Substitutions in an antibody Fv modelled against a Tumebacillus SHSP domain-containing protein

Target, the SHSP domain-containing protein: MNHFFQEQVLPMLHKLMPYGELGPRVEVRQTPDAVVVLAEIPGLKHPEHLDVRVQGTMITIRGEVIREDPEAEGHDLFYTERMYGRFSRSVPLPVAVVPDRVVAKYEDGMLRVTMQKDTLQPGTHVPVDFS

Starting Fv, with heavy (HC) and light (LC) chains each numbered sequentially: VH: QVQLVESGGGVVQPGRSLRLSCAASGFTFSSHGMHWVRQAPGKGLEWVAVIWYDGSNKYYTDSVKGRFTISRDNSKNTLYLQMNTLRAEDTAVYYCARIARGLGLQGGGFMDVWGKGTTVTVSS VL: DIQMTQSPSSLSASVGDRVTITCRASQSVLEGLNWYQQKPGKAPKLLIYAADSLESGVPSRFSGSGSGTDFTLTISSLQPEDFATYYCQQGLTRVSTFGGGTKVEIK

A model of the two together, with the target as the first chain:
Amino acid sequence: MNHFFQEQVLPMLHKLMPYGELGPRVEVRQTPDAVVVLAEIPGLKHPEHLDVRVQGTMITIRGEVIREDPEAEGHDLFYTERMYGRFSRSVPLPVAVVPDRVVAKYEDGMLRVTMQKDTLQPGTHVPVDFS
Amino acid sequence: QVQLVESGGGVVQPGRSLRLSCAASGFTFSSHGMHWVRQAPGKGLEWVAVIWYDGSNKYYTDSVKGRFTISRDNSKNTLYLQMNTLRAEDTAVYYCARIARGLGLQGGGFMDVWGKGTTVTVSS
Amino acid sequence: DIQMTQSPSSLSASVGDRVTITCRASQSVLEGLNWYQQKPGKAPKLLIYAADSLESGVPSRFSGSGSGTDFTLTISSLQPEDFATYYCQQGLTRVSTFGGGTKVEIK
Repeated sequence: MNHFFQEQVLPMLHKLMPYGELGPRVEVRQTPDAVVVLAEIPGLKHPEHLDVRVQGTMITIRGEVIREDPEAEGHDLFYTERMYGRFSRSVPLPVAVVPDRVVAKYEDGMLRVTMQKDTLQPGTHVPVDFS
Repeated sequence: QVQLVESGGGVVQPGRSLRLSCAASGFTFSSHGMHWVRQAPGKGLEWVAVIWYDGSNKYYTDSVKGRFTISRDNSKNTLYLQMNTLRAEDTAVYYCARIARGLGLQGGGFMDVWGKGTTVTVSS
Repeated sequence: DIQMTQSPSSLSASVGDRVTITCRASQSVLEGLNWYQQKPGKAPKLLIYAADSLESGVPSRFSGSGSGTDFTLTISSLQPEDFATYYCQQGLTRVSTFGGGTKVEIK
């Protein structure tokens, strides 16, 4: 009983648990006038459904990666590190940005979000918002 | 097939009103922000208004503020432009355009699908 | 508001020529600069978004470059069907702005 559960059922439970808590892997870069966030979101079929929000010195990326049907291959899923399902990832930004001056695009499994720096608040204040 | 079709244009006298409609099909309308863009005869493109996917945010070019109202009915997949107090300078072809990829967060984004246009002529 | 200055306002070129159209913003728009093609009597059509990304179905002879304030649309080898007016548009801010247009005529 425990033997079967650990070998047959526990791997099946991993198939049912989304990666949502960690979300996509991200990289934050700067240029003189912008903050650039790159998010790895491979397999996103509907990038128009992404919800990217910028508030203060925080960016939040929400979305959903629809799992292709791996069971159509006739295999039992044993282990996966592929991200699928709903996700929400929040990361701090190194400086304040202007929240309504943002350019985003999704290509080749990468979301790129470029945000204008707020020149009225030039310091590095991350994470500063206690509100 | 993704498609936008404008209607409601016509010839009207100054001071009158028109309501333009833009019927959307072939995509999830409620996931996209929308623009109105106009083009006066022989002139370039002029942005008029934008509305967010849920109708919560609306912005207008200065020359139409207080006279034009952008709205949407997501249950009918339709975008509207109510144009009150029309002036001769409002004479143009009016296009509706879809903001691409839902990533036009708080900015204007880019417009990947355009309607055919509907003509508004304001003359005495 | 961000002004978009597009140049030239018109040009004539031969089939096979390399054509360059420029767009300058009055302040930085990051890479939020898009290019549209419009043929007479037709709606505009998206060519390039986010400065350098080619829209699906657009021929590879079209390319975009630039960031910040200075942007370029290039047609590497002009074809007869490229006779049109080209517009840049900044999509960074909620008040969007178009350039004045560049009419490309085939000699």

All structures and outcomes described here are predictions, and none comes from measurement.

Trial 1. A to T at LC position 50 replaces an alanine resting against target K105 (residues without HC or LC are the target's). Binding is predicted to improve over the starting design, and the variant becomes the reference, or best design so far. LC T50 keeps that contact, while HC L105 gains A104 and LC L92 gains V103. The branched side chain may seat the Fv more snugly along this strand.

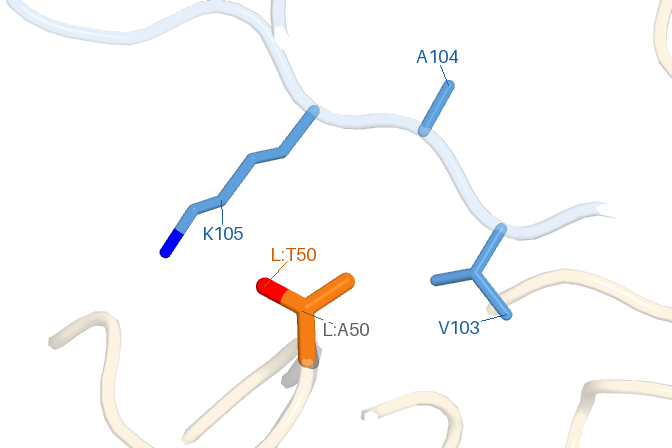
A to T at LC position 50 near V103, A104 and K105, with the old side chain gray, the new one orange and target residues blue. The close-ups each come from a single predicted structure, whose polar contacts are dashed; the text follows the consensus of the predictions, so the two can differ.

Trial 2. F to Y at HC position 110 alters a ring that only grazes A104. According to the prediction, the variant binds about as well as the reference, which stays. Tyrosine makes the same marginal contact, so its hydroxyl seems to add little.

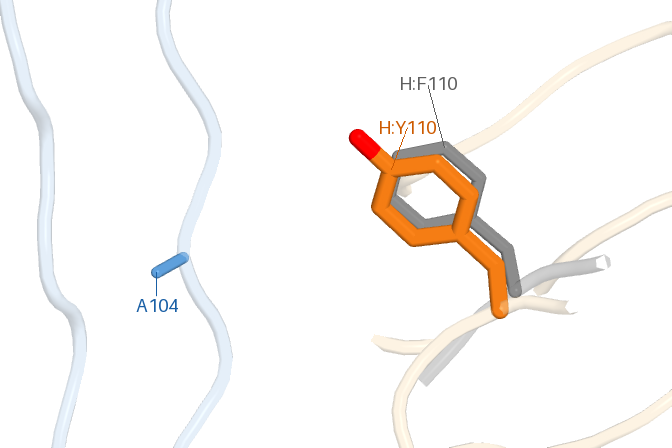
F to Y at HC position 110, beside A104.

Trial 3. F to R at HC position 110 exchanges the same ring for a flexible, charged side chain. This variant is expected to associate less readily than the reference. Arginine makes no stable target contact and the pose shifts, separating HC H32 from E48 and HC L105 from V52, though other contacts form. Since tyrosine is tolerated, an aromatic ring here probably supports the CDR-H3 loop.

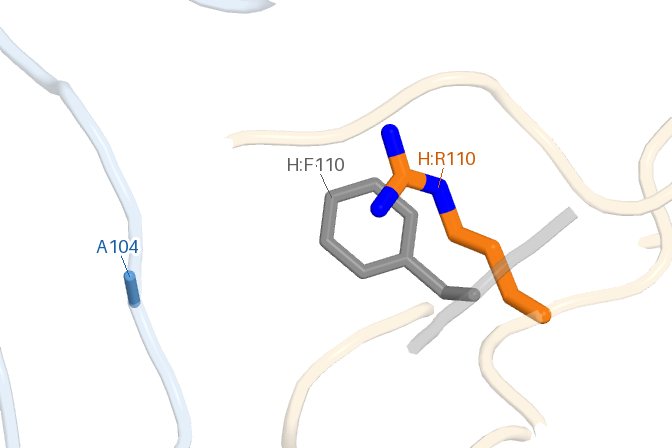
F to R at HC position 110, shown with A104.

Trial 4. N to K at HC position 57 accompanies G to A at HC position 102. The asparagine has no lasting target contact, and the glycine brushes E48 and L50. In the models, the pair is a gain for binding, and it enters the reference. HC K57 stays off the target, whereas HC A102 packs against L50 and V52. HC L103 leaves A104, but it and HC L105 form backbone hydrogen bonds with L50 and V52, respectively. Alanine may steady the loop, although neither substitution is tested alone.

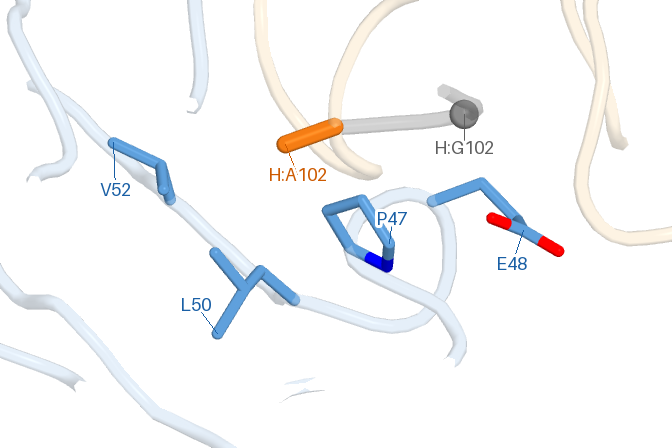
G to A at HC position 102, near P47, E48, L50 and V52.

Trial 5. E to M at LC position 31 is paired with L to D at LC position 92. The glutamate hydrogen-bonds to T114, and the leucine lies against R101, V102 and V103. The modelled interaction loses much strength against the reference. Both new residues touch V103, and LC D92 forms a salt bridge with R101, but the pose shifts and CDR-H3 loses its hold on L50. The bridge apparently cannot offset the lost hydrogen bond and nonpolar packing.

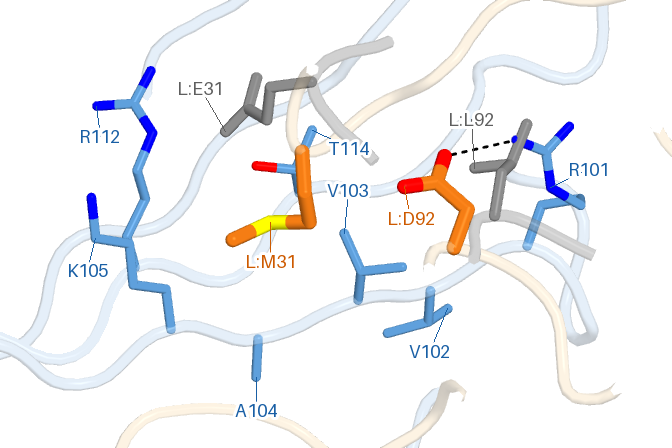
E to M at LC position 31 and L to D at LC position 92, with R101, V103 and T114.

Trial 6. L to F at HC position 105 comes with G to D at HC position 107. The leucine packs against V52 and V102 and makes a backbone hydrogen bond to V52; the glycine skims D100 and V102. Predicted binding deteriorates relative to the reference. HC F105 adds A104, but its hydrogen bond disappears, as do those from HC L103 to L50 and V52. HC D107 scarcely reaches D100. Either the ring's bulk or the loss of glycine's flexibility could disturb the backbone pairing.

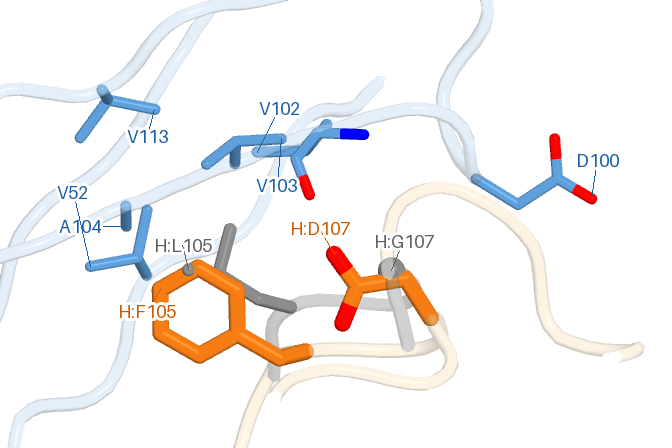
L to F at HC position 105 and G to D at HC position 107, near V52, D100, V102 and A104.

Trial 7. V to Y at LC position 29 enlarges a residue in slight contact with V103. The variant is predicted to bind far worse than the reference. No reliable pose emerges, so contacts cannot explain the result. The ring may distort CDR-L1, which carries the neighboring contact residues.

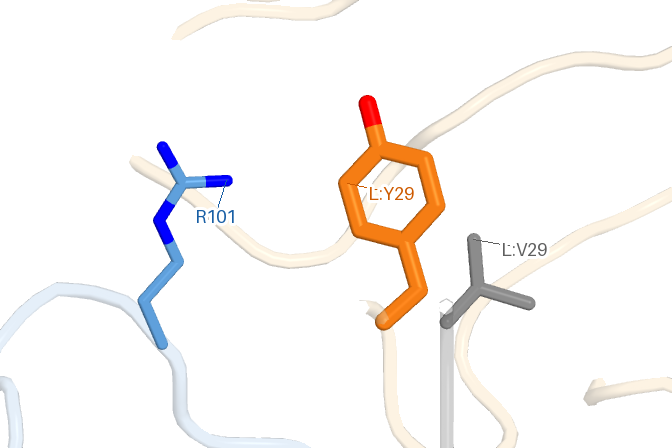
V to Y at LC position 29, shown with R101.

Trial 8. R to A at HC position 101 is combined with T to Y at LC position 93. The arginine just reaches E48, and the threonine rests on target R101. The variant is expected to associate less readily than the reference. LC Y93 keeps that contact and hydrogen-bonds to Q116, but LC Q27 loses its hydrogen bond to R101, HC A102 leaves L50 and HC L105 no longer packs against V52. These losses may outweigh the gains, and either substitution could be responsible.

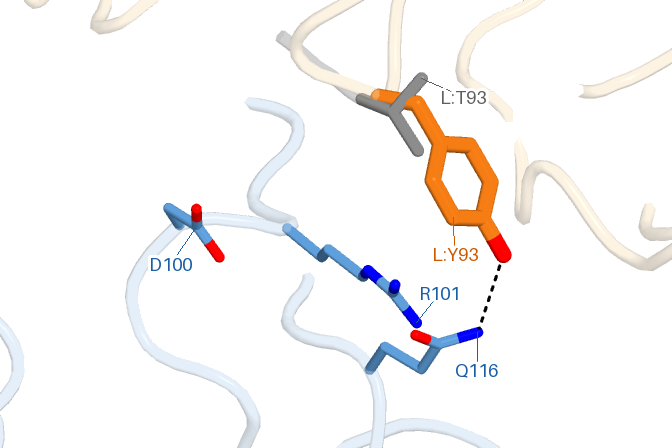
T to Y at LC position 93, near D100, R101 and Q116.

Trial 9. L to Y at LC position 92 changes the leucine covering R101, V102 and V103. The calculation makes this a large loss for binding, with no dependable placement on the target. The longer, rigid ring plausibly fits poorly where leucine sits close to the strand.

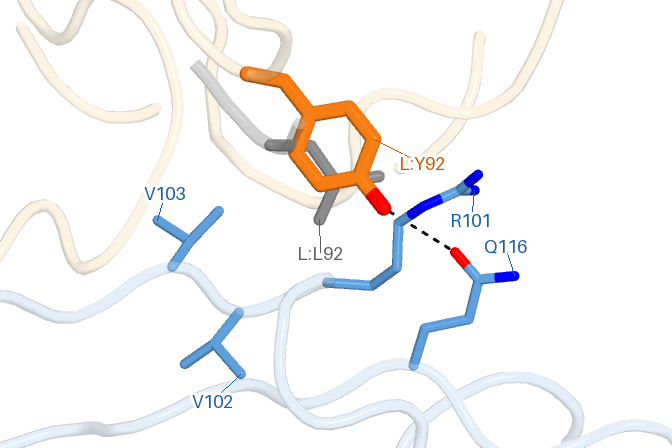
L to Y at LC position 92, with R101, V102, V103 and Q116.

Trial 10. I to F at HC position 99 accompanies G to E at HC position 107. The isoleucine has no persistent target contact, and the glycine lightly touches D100 and V102. The computed interaction gains strength over the reference, and both substitutions are carried forward. HC F99 remains off the target, while HC E107 packs against D100. The pose shifts: HC A102 moves from L50 to A104 and K105, and HC L103 loses its backbone hydrogen bond to L50 but packs against V52. Two neighboring acids offer no obvious advantage, so loop repositioning by either substitution is a likelier cause.

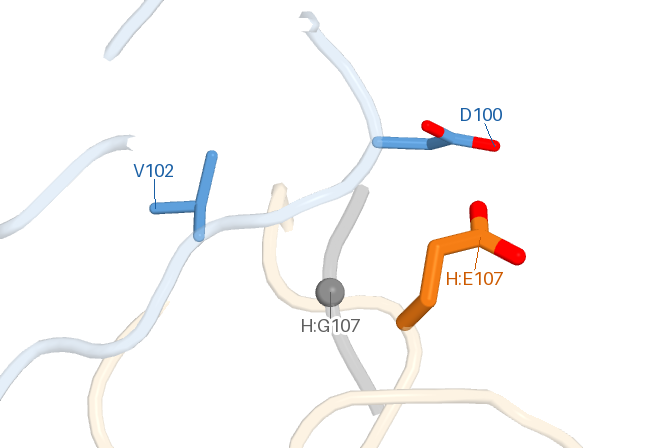
G to E at HC position 107, beside D100 and V102.

Trial 11. L to W at HC position 103 is paired with E to K at HC position 107. The leucine sits among L50, V52, A104 and L111, and the glutamate lies against D100. Binding is predicted to deteriorate sharply relative to the reference. HC W103 instead meets L44, P47, L50 and Y106, while HC A102 loses A104 and K105. HC K107 makes no stable contact, despite a charge complementary to D100. Tryptophan may be too large for the leucine's hydrophobic site, though its effect is not isolated.

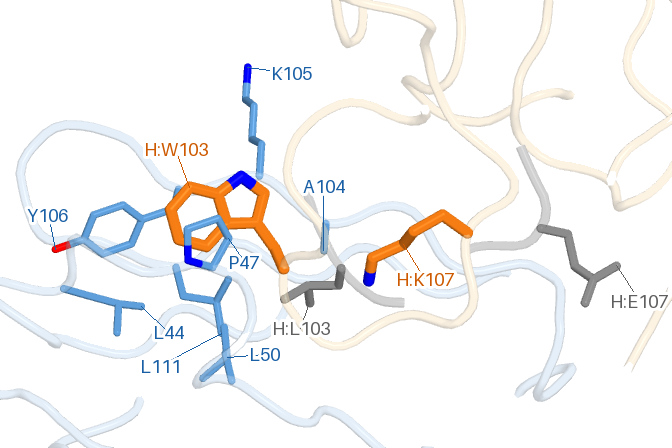
L to W at HC position 103 and E to K at HC position 107, with L44, P47, L50, Y106 and L111.

Trial 12. T to K at LC position 50 comes with L to A at LC position 92. The threonine contacts K105, and the leucine contacts R101 and V102. According to the prediction, the variant binds far worse than the reference, and its pose is uncertain. Lysine could be repelled by K105, and alanine could leave a gap; either might suffice.

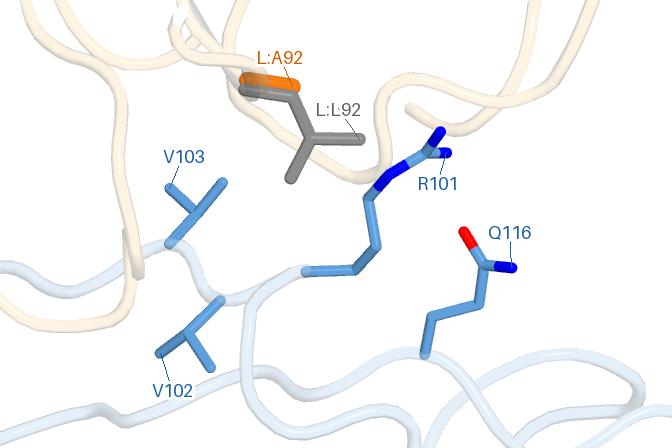
L to A at LC position 92, overlaid on the reference pose near R101, V102, V103 and Q116.

Trial 13. A to Y at HC position 102 enlarges the residue lying against A104 and K105. The variant is expected to associate less readily than the reference. Tyrosine keeps both contacts and adds P47, and HC Q106 gains a hydrogen bond to the A104 backbone. These contacts do not account for the decline, though the ring might strain the loop.

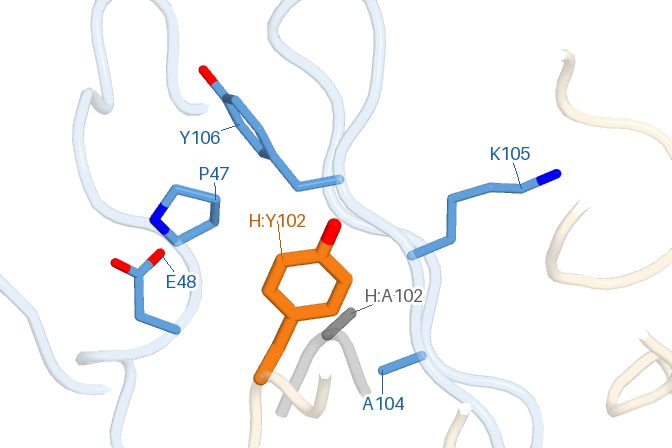
A to Y at HC position 102, near P47, A104 and K105.

Trial 14. E to L at LC position 31 is combined with G to M at LC position 32. The glutamate hydrogen-bonds to T114, and the glycine grazes V103. In the models, the pair is a large loss for binding and yields no trustworthy pose. Like methionine in trial 5, leucine cannot make the side-chain hydrogen bond, and LC M32 may also crowd the strand.

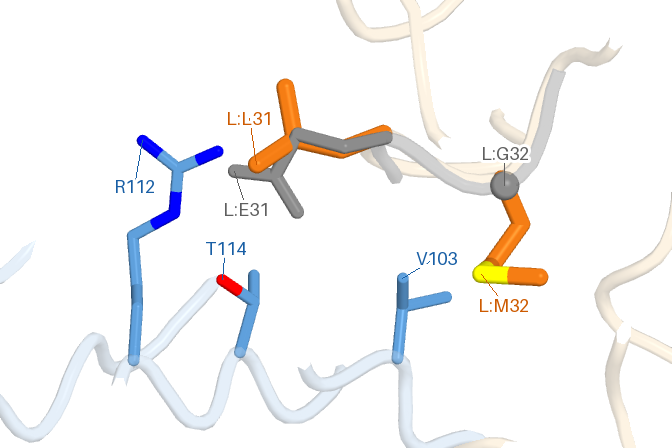
E to L at LC position 31 and G to M at LC position 32, overlaid on the reference pose near V103, R112 and T114.

The best design is that of trial 10, carrying LC T50 and HC K57, F99, A102 and E107. It has a confidently modelled interface and is predicted to bind far better than the starting design.

Final sequence: VH: QVQLVESGGGVVQPGRSLRLSCAASGFTFSSHGMHWVRQAPGKGLEWVAVIWYDGSKKYYTDSVKGRFTISRDNSKNTLYLQMNTLRAEDTAVYYCARFARALGLQEGGFMDVWGKGTTVTVSS VL: DIQMTQSPSSLSASVGDRVTITCRASQSVLEGLNWYQQKPGKAPKLLIYTADSLESGVPSRFSGSGSGTDFTLTISSLQPEDFATYYCQQGLTRVSTFGGGTKVEIK

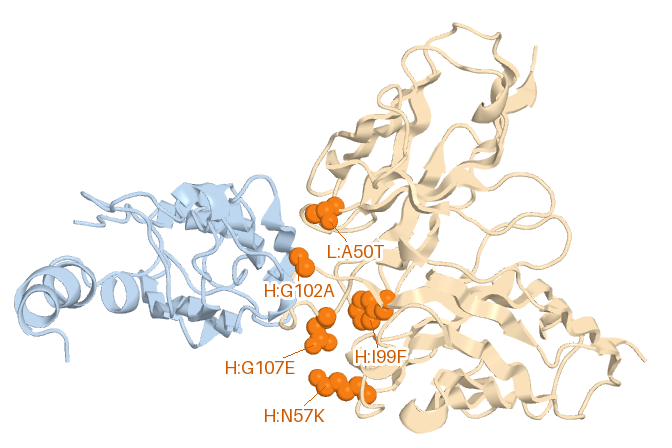
The final complex, with the target pale blue, the binder pale orange and substituted side chains as orange spheres.

The predictions favor moderately sized nonpolar side chains along the target's strands: leucines at HC 103 and HC 105 against L50, V52, V102, A104 and L111, at LC 92 against R101 and V102, and at LC 30 against V103 and T114 through Q116. Small residues suit HC 102 and LC 50 near K105, which also pairs with LC D52 and S53. Polar partners are retained for T114 (LC E31) and R101 (LC Q27), with HC Q106 and E107 covering the stretch from D100 to A104. HC 110 favors an aromatic ring over arginine.

The predictions disfavor tyrosine at LC 29, LC 92 and HC 102. On evidence from paired substitutions only, they also discourage larger rings at HC 103 and HC 105, nonpolar residues at LC 31, and trading close packing for an opposite charge.